Biochemist: The target is a bacterial DUF721 domain-containing protein, with this sequence: MTKPRTSTTRELFGIIGKFPNASKIQAQWNAYFKKEGIDAFMDRYKTSVENLPERLSEMFHFDRRMYLVGSDLQEAIIPLLDELDEMAQNKGKVNVILNRKGVFSGKYEVDLSAKKLLS

The starting minibinder is: GLREKIPKIKDADTFRGLVRELQTAADERAMSNPELREILRFAVFEAFKKKIPIPPDLAKEIQELRKQLQ

Structure prediction before any mutation:
């Protein structure tokens, strides 16, 4: 069977860790999804350093596409990732994690808006 | 199985042993890459939580295994 790959399932995104305006970020991402007709949802997942492996296990098993990573977790999560982009490696910090079929890539992005990260 | 060995990591030697078992499982295709990546991730976290130092040669072995599992 060789059907074209189309999204028939809701895409899942997450905010983990501390952000000054987490609820505002969540609302802005969800408004973007609605405006663009994207079947996706940005949720917030309560996360501490102690349960980072569980949050990443959930990312794999629930096929969560991306996490935005708050300041309290940006260093601690690095040893758990498979790849780092140059900016993340240089800064020693990760604020975005991409999940590509269970391979977790850490990135450091200046602009965390949905429009910038999904274009 | 390999998952049950994660809590038994207590020093660099036991951690290295598990990393090498994961390497063998990968080489033999005894488990899927996603499952092996997850076990390695939990193992690395266990070592970090227990403040087990990771010698440079072991860190290199872990990175090589990550590349193999992609």
């Amino acid at each position: 069977m060789t059907k074209p790959r189309t999204s028939t399932t809701r895409e899942l995104f997450g905010i983990i860790g501390k952000f000054p305006n987490a609820s505002k970020i969540q609302a802005q991402w969800n408004a973007y999804f609605k405006k663009e007709g994207i079947d996706a949802f940005m949720d917030r997942y309560k996360t501490s350093v102690e349960n980072l492996p569980e949050r990443l296990s959930e990312m794999f098993h629930f096929d969560r596409r991306m996490y935005l990573v708050g300041s309290d977790l940006q260093e601690a999560i690095i040893p758990l990732l498979d790849e780092l982009d140059e900016m993340a490696q240089n800064k020693g910090k990760v604020n975005v994690i991409l999940n590509r079929k269970g391979v977790f890539s850490g990135k450091y992005e200046v602009d965390l808006s949905a429009k910038k990260l999904l274009s | 199985g390999l998952r049950e060995k994660i809590p038994k990591i207590k020093d660099a030697d036991t951690f290295r042993g598990l990393v090498r078992e994961l390497q063998t499982a990968a080489d033999e295709r005894a488990m899927s890459n996603p499952e092996l990546r997850e076990i390695l991730r939990f193992a690395v976290f266990e070592a970090f939580k227990k403040k087990i130092p990771i010698p440079p040669d072991l860190a290199k072995e872990i990175q090589e295994l990550r590349k193999q599992l992609q």

Structural biologist: Every gain, loss or unchanged result we discuss, like every structure, is a computational estimate rather than a measurement.

Biochemist: What happens when the binder takes F to V at position 42 and F to V at position 45?

Structural biologist: A large predicted loss. Both rings sit on binder helix 3, where F42 rests against the target's P53, E54 and S57, and F45 against its V49, E50, P53 and L80. The mutant has no reliable placement on the target. Valine is hydrophobic too, but probably too short to cover that surface. The starting design remains our baseline.

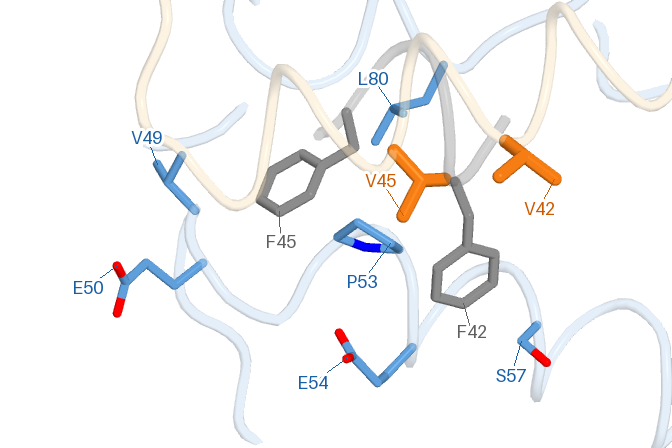
F to V at positions 42 and 45 near target V49, P53, S57 and L80, with old side chains gray, new ones orange and target residues blue. The close-ups each come from a single predicted structure, whose polar contacts are dashed; the text goes by what most predictions agree on, which may be fewer bonds.

Biochemist: And F to L at position 42 alone?

Structural biologist: The calculation disfavors it, so the baseline stands. Leucine keeps more bulk than valine, yet the binder's position is still uncertain. I infer that the target's P53 region suits a broad, flat ring better than a branched chain.

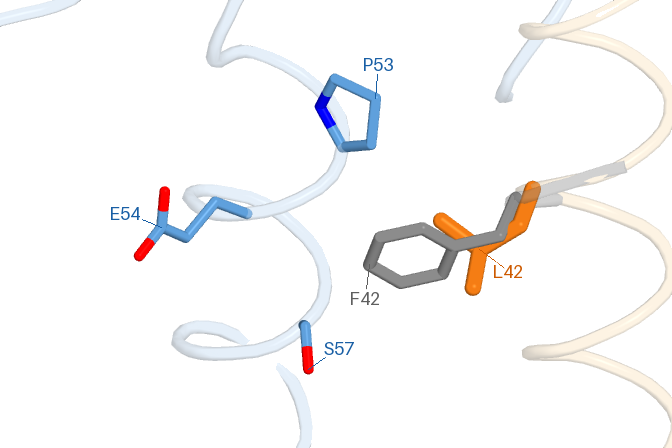
F to L at position 42, beside target P53, E54 and S57.

Biochemist: How does F to V at position 48 fare?

Structural biologist: It gives a predicted gain and becomes the baseline. F48, on binder helix 3, has no consistent contact with the target, and V48 only grazes target P79. So faint a contact doesn't explain the gain.

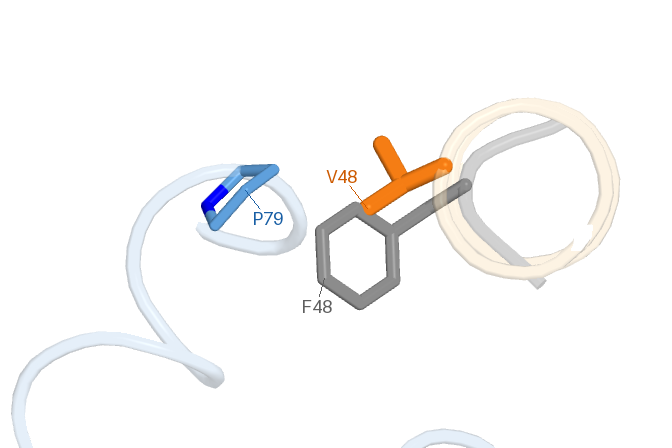
F to V at position 48, with target P79.

Biochemist: With V48 in place, what about R to K at position 41 plus R to L at position 66?

Structural biologist: The modelled interface deteriorates sharply, and neither edit is kept. R41, on binder helix 3, lies against target L56, L80 and F104, hydrogen-bonds to the L80 backbone and forms a salt bridge with target D82. R66, on binder helix 4, donates a hydrogen bond to the backbone of target P79, which a leucine side chain cannot do. No dependable arrangement emerges for the mutant, and I can't divide the blame between the edits.

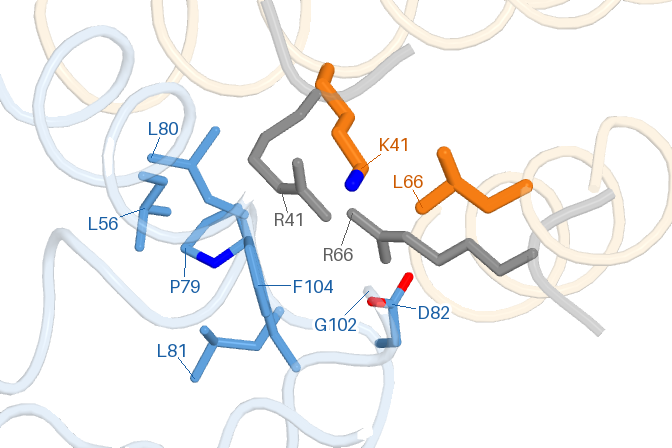
R to K at position 41 and R to L at position 66, among target L56, P79, L80, D82 and F104.

Biochemist: Take E to L at position 38 together with Q to I at position 70.

Structural biologist: That mutant is strongly disfavored and is set aside. In the baseline, E38 on helix 3 hydrogen-bonds to target S57 and H61, while Q70, at the binder's tail, touches target E83 and V103. The mutant's docking is unresolved. Leucine's inability to make those hydrogen bonds may matter, though either edit could be responsible.

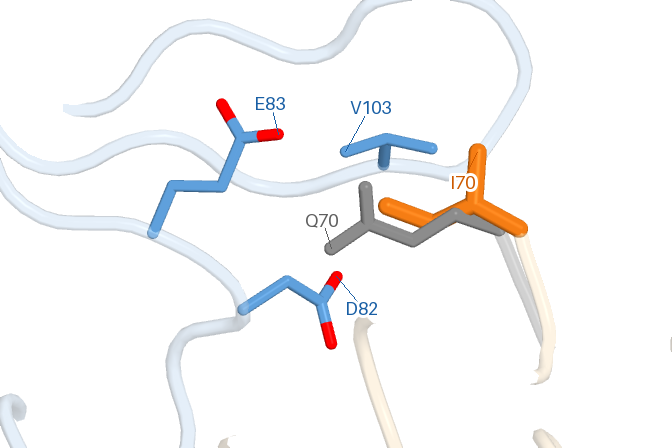
Q to I at position 70, near target D82, E83 and V103.

Biochemist: What comes of F to M at position 42 with R to K at position 66?

Structural biologist: A large predicted loss, leaving the baseline as it is. The edits alter both the binder's ring contact with target P53 and its hydrogen-bond donor to the target's P79 backbone, and the new contacts can't be assigned. Flexible methionine may be a poor substitute for a rigid ring, but this pair alone can't establish that.

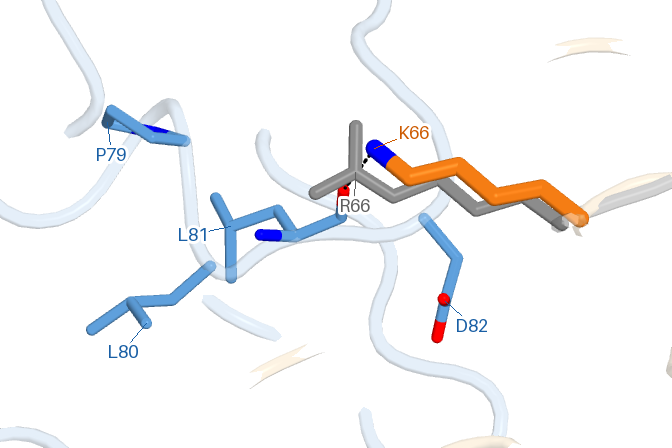
R to K at position 66, alongside target P79, L80, L81 and D82.

Biochemist: And N to K at position 33 with V to I at position 44?

Structural biologist: The modelled interface improves, and both edits join the baseline. Both are on binder helix 3. Position 33 makes no lasting target contact as either residue, while I44 sits against target P79 just as V44 does. Isoleucine's extra carbon may fit the proline ring more snugly, but a contribution from K33 can't be excluded.

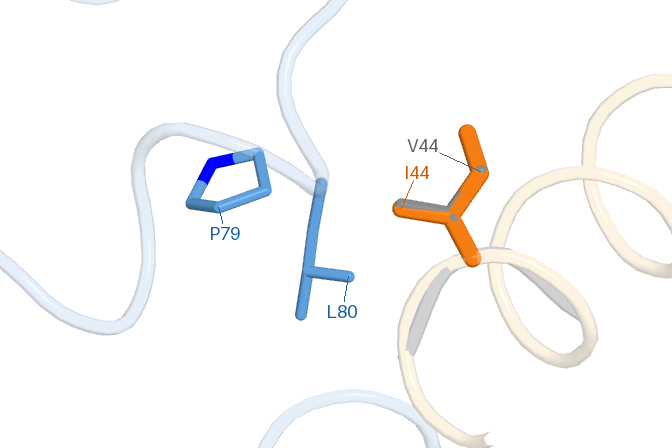
V to I at position 44, next to target P79 and L80.

Biochemist: What does R to A at position 66 do?

Structural biologist: It is heavily disfavored, so we keep the baseline. There, binder R66 hydrogen-bonds to the backbone of target P79 and L81. Alanine's side chain has neither the reach nor a donor for those carbonyl oxygens, which plausibly explains why the mutant finds no convincing seat on the target.

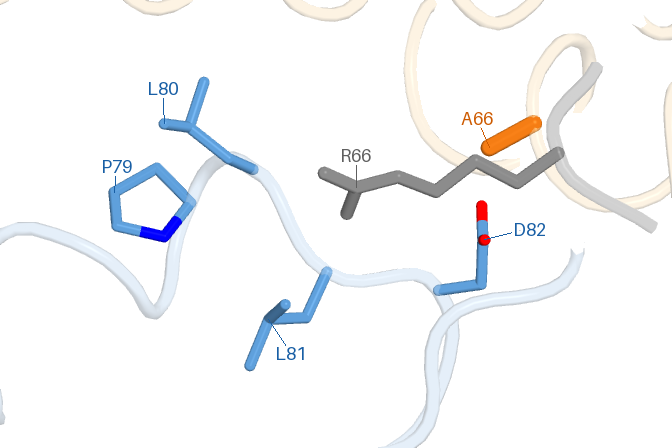
R to A at position 66, with the target stretch from P79 to D82.

Biochemist: And R to K at position 66, by itself?

Structural biologist: The calculation favors it, and K66 is carried forward. Lysine preserves the hydrogen bonds to the target's P79 and L81 backbone, and binder I44 now also meets target L80. The site seems to need a long, positively charged donor, and lysine may let the neighboring packing settle better. This also points toward methionine as the trouble in the earlier pairing, although the baseline has changed since.

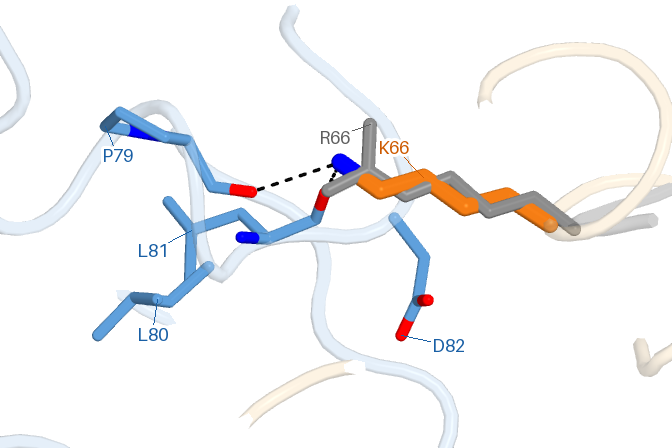
R to K at position 66, near target P79, L80, L81 and D82.

Biochemist: How about R to E at position 41?

Structural biologist: The predicted loss is large, and R41 stays. The mutant has no trustworthy docked structure, but the chemistry suggests a cause. Glutamate puts a negative charge where arginine pairs with target D82, and its side chain cannot donate the hydrogen bond to the target's L80 backbone.

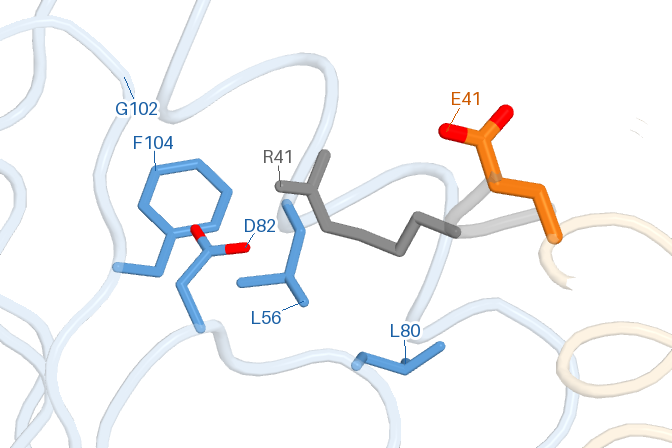
R to E at position 41, amid target L56, L80, D82, G102 and F104.

Biochemist: Suppose we combine E to F at position 38 and R to Q at position 41.

Structural biologist: The modelled interface deteriorates greatly, so both are dropped. Phenylalanine cannot reproduce binder E38's hydrogen bond to target S57. Glutamine can donate hydrogen bonds, but lacks the charge for a salt bridge with target D82. Either change might account for the binder no longer having a well-defined position.

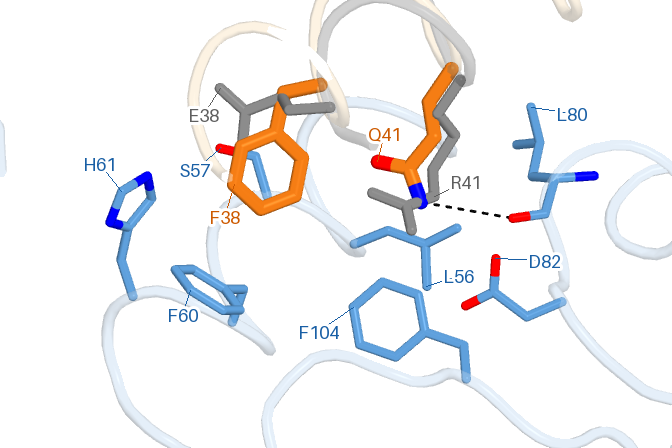
E to F at position 38 and R to Q at position 41, with target S57, H61, L80, D82 and F104.

Biochemist: What about E to N at position 38 and Q to L at position 70?

Structural biologist: Strongly disfavored, and not adopted, although many contacts survive. Binder N38 still hydrogen-bonds to target S57 and also nestles against it. Binder L70 keeps the contact with target E83 but loses V103. Elsewhere, binder R41 gains a hydrogen bond to the target's G102 backbone, while binder R37 stops packing against that glycine and binder F45 loses target L80. So preserving the bond to target S57 isn't enough. The lost packing may be the cost, though I can't trace it to one edit.

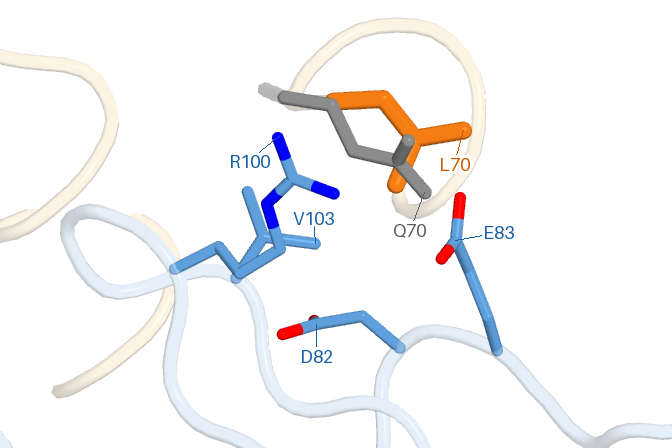
Q to L at position 70, beside target D82, E83, R100 and V103.

Biochemist: How does R to N at position 41 compare with the baseline?

Structural biologist: It brings a large predicted loss and is discarded. The binder can't be placed with any certainty. Asparagine is short and neutral, so it probably gives up both the salt bridge to target D82 and much of arginine's packing along target L56, L80 and F104.

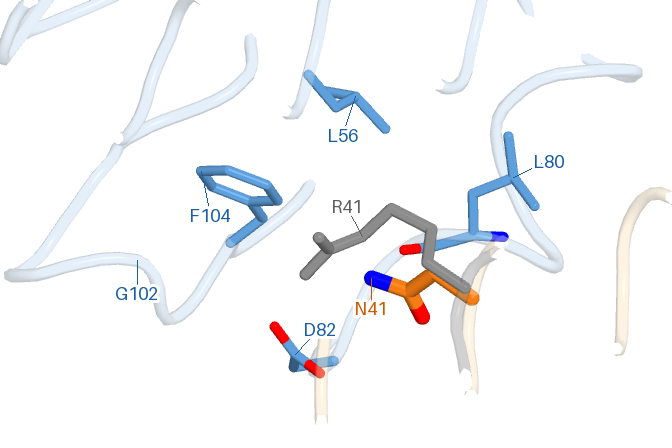
R to N at position 41, with the mutant overlaid on the baseline's pose near target L56, L80, D82 and F104.

Biochemist: And R to K at position 41 paired with I to V at position 44?

Structural biologist: A predicted loss, so the baseline holds. Binder K41 keeps the salt bridge to target D82, but trades arginine's other contacts for packing against target F60 and a hydrogen bond to the target's G102 backbone. Binder V44 only brushes target P79 and L80, where I44 sits closely.

The whole binder shifts. Its E38 and F42 now meet target F60, and its F45 reaches target L56. Meanwhile, its P34 leaves target F60, and its R37 loses hydrogen bonds to the backbone of target K101 and G102. Positive charge seems to do only part of arginine's job, though the smaller residue at 44 may share the blame.

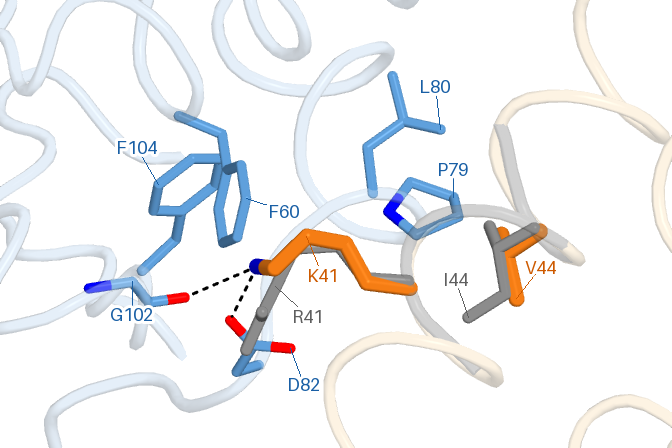
R to K at position 41 and I to V at position 44, with the old binder overlaid on the new pose near target F60, P79, L80, D82 and G102.

Biochemist: What follows from F to R at position 45?

Structural biologist: The modelled interface deteriorates severely, and F45 is retained. Arginine could in principle pair with target E50, but no credible complex results. The ring also covers target V49, P53 and L80, and a charged group is probably a poor match for those nonpolar side chains.

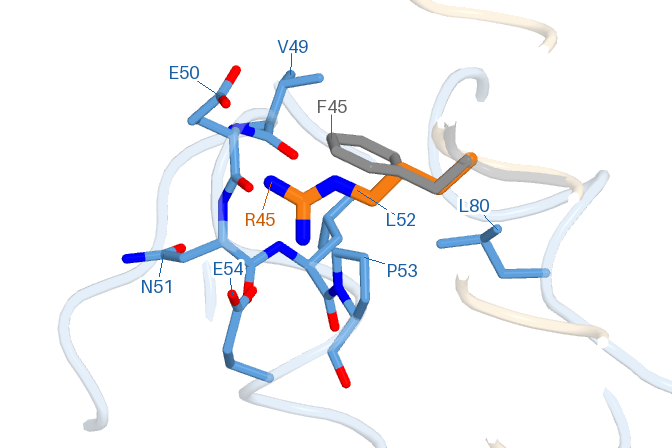
F to R at position 45, with the mutant superimposed on the baseline's pose by target V49, E50, P53 and L80.

Biochemist: Consider E to A at position 38 with F to L at position 42.

Structural biologist: The calculation strongly disfavors the pair, and neither goes forward. Alanine removes the group that hydrogen-bonds to target S57, and leucine replaces the ring lying on target P53 and E54. Where the mutant sits is unclear. The leucine edit alone is disfavored on the starting design, so alanine's share is uncertain.

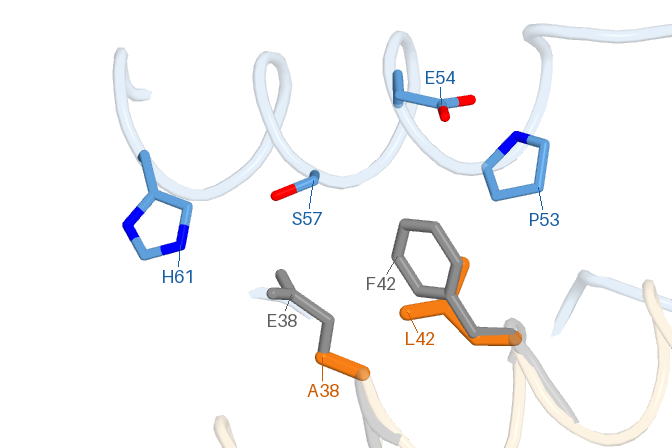
E to A at position 38 and F to L at position 42, with the mutant laid over the baseline's pose near target P53, E54, S57 and H61.

Biochemist: And E to L at position 38 with I to V at position 44?

Structural biologist: A large predicted loss, with the baseline again retained. Leucine offers target S57 no side-chain hydrogen bond, and valine offers less surface to target P79 and L80. Both could contribute, but the mutant's structure is too uncertain to show its contacts.

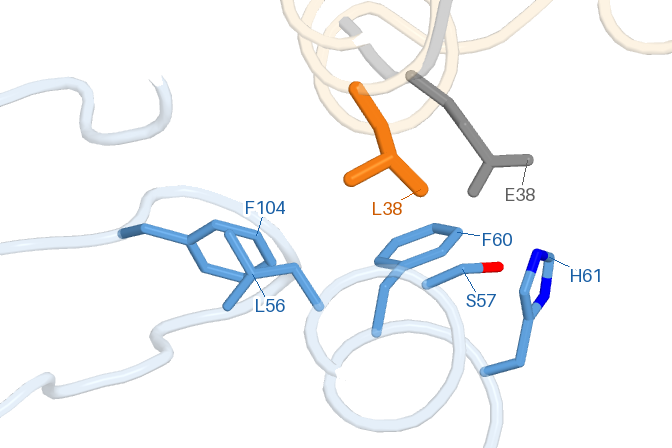
E to L at position 38, among target L56, S57, F60, H61 and F104.

Biochemist: Which design comes out best overall?

Structural biologist: The one carrying N to K at position 33, V to I at position 44, F to V at position 48 and R to K at position 66. It shows a large predicted gain over the start, and its interface is modelled with confidence. Its sequence is: GLREKIPKIKDADTFRGLVRELQTAADERAMSKPELREILRFAIFEAVKKKIPIPPDLAKEIQELKKQLQ

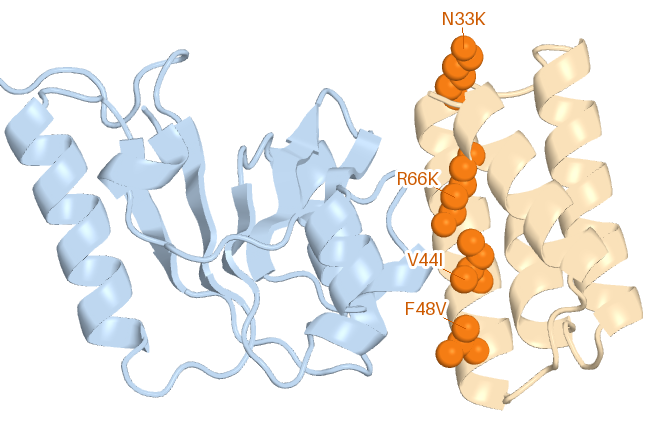
The whole final complex, with the target pale blue, the binder pale orange and side chains that differ from the start as orange spheres.

Biochemist: So what does this target want from a binder?

Structural biologist: The predictions favor an interface built mainly on binder helix 3. Position 41 wants arginine, which combines packing, a backbone hydrogen bond and a salt bridge to target D82. Positions 42 and 45 favor phenylalanine against the surface around target P53. Isoleucine appears to suit position 44, against target P79 and L80, and glutamate position 38, facing target S57, though neither position is edited alone. On helix 4, position 66 wants a long, positive donor for the target's P79 and L81 backbone, with lysine preferred to arginine. At the edge, valine is favored over phenylalanine at 48.

The binder's P34 on target F60, R37 on target K101 to V103, and Q70 on target E83 and V103 complete the modelled interface, but their individual importance is untested. The predictions argue against reversing or removing the charge at 41, giving up the ring at 42, putting arginine at 45 or trimming 66 to alanine, and they suggest caution about replacing the glutamate at 38.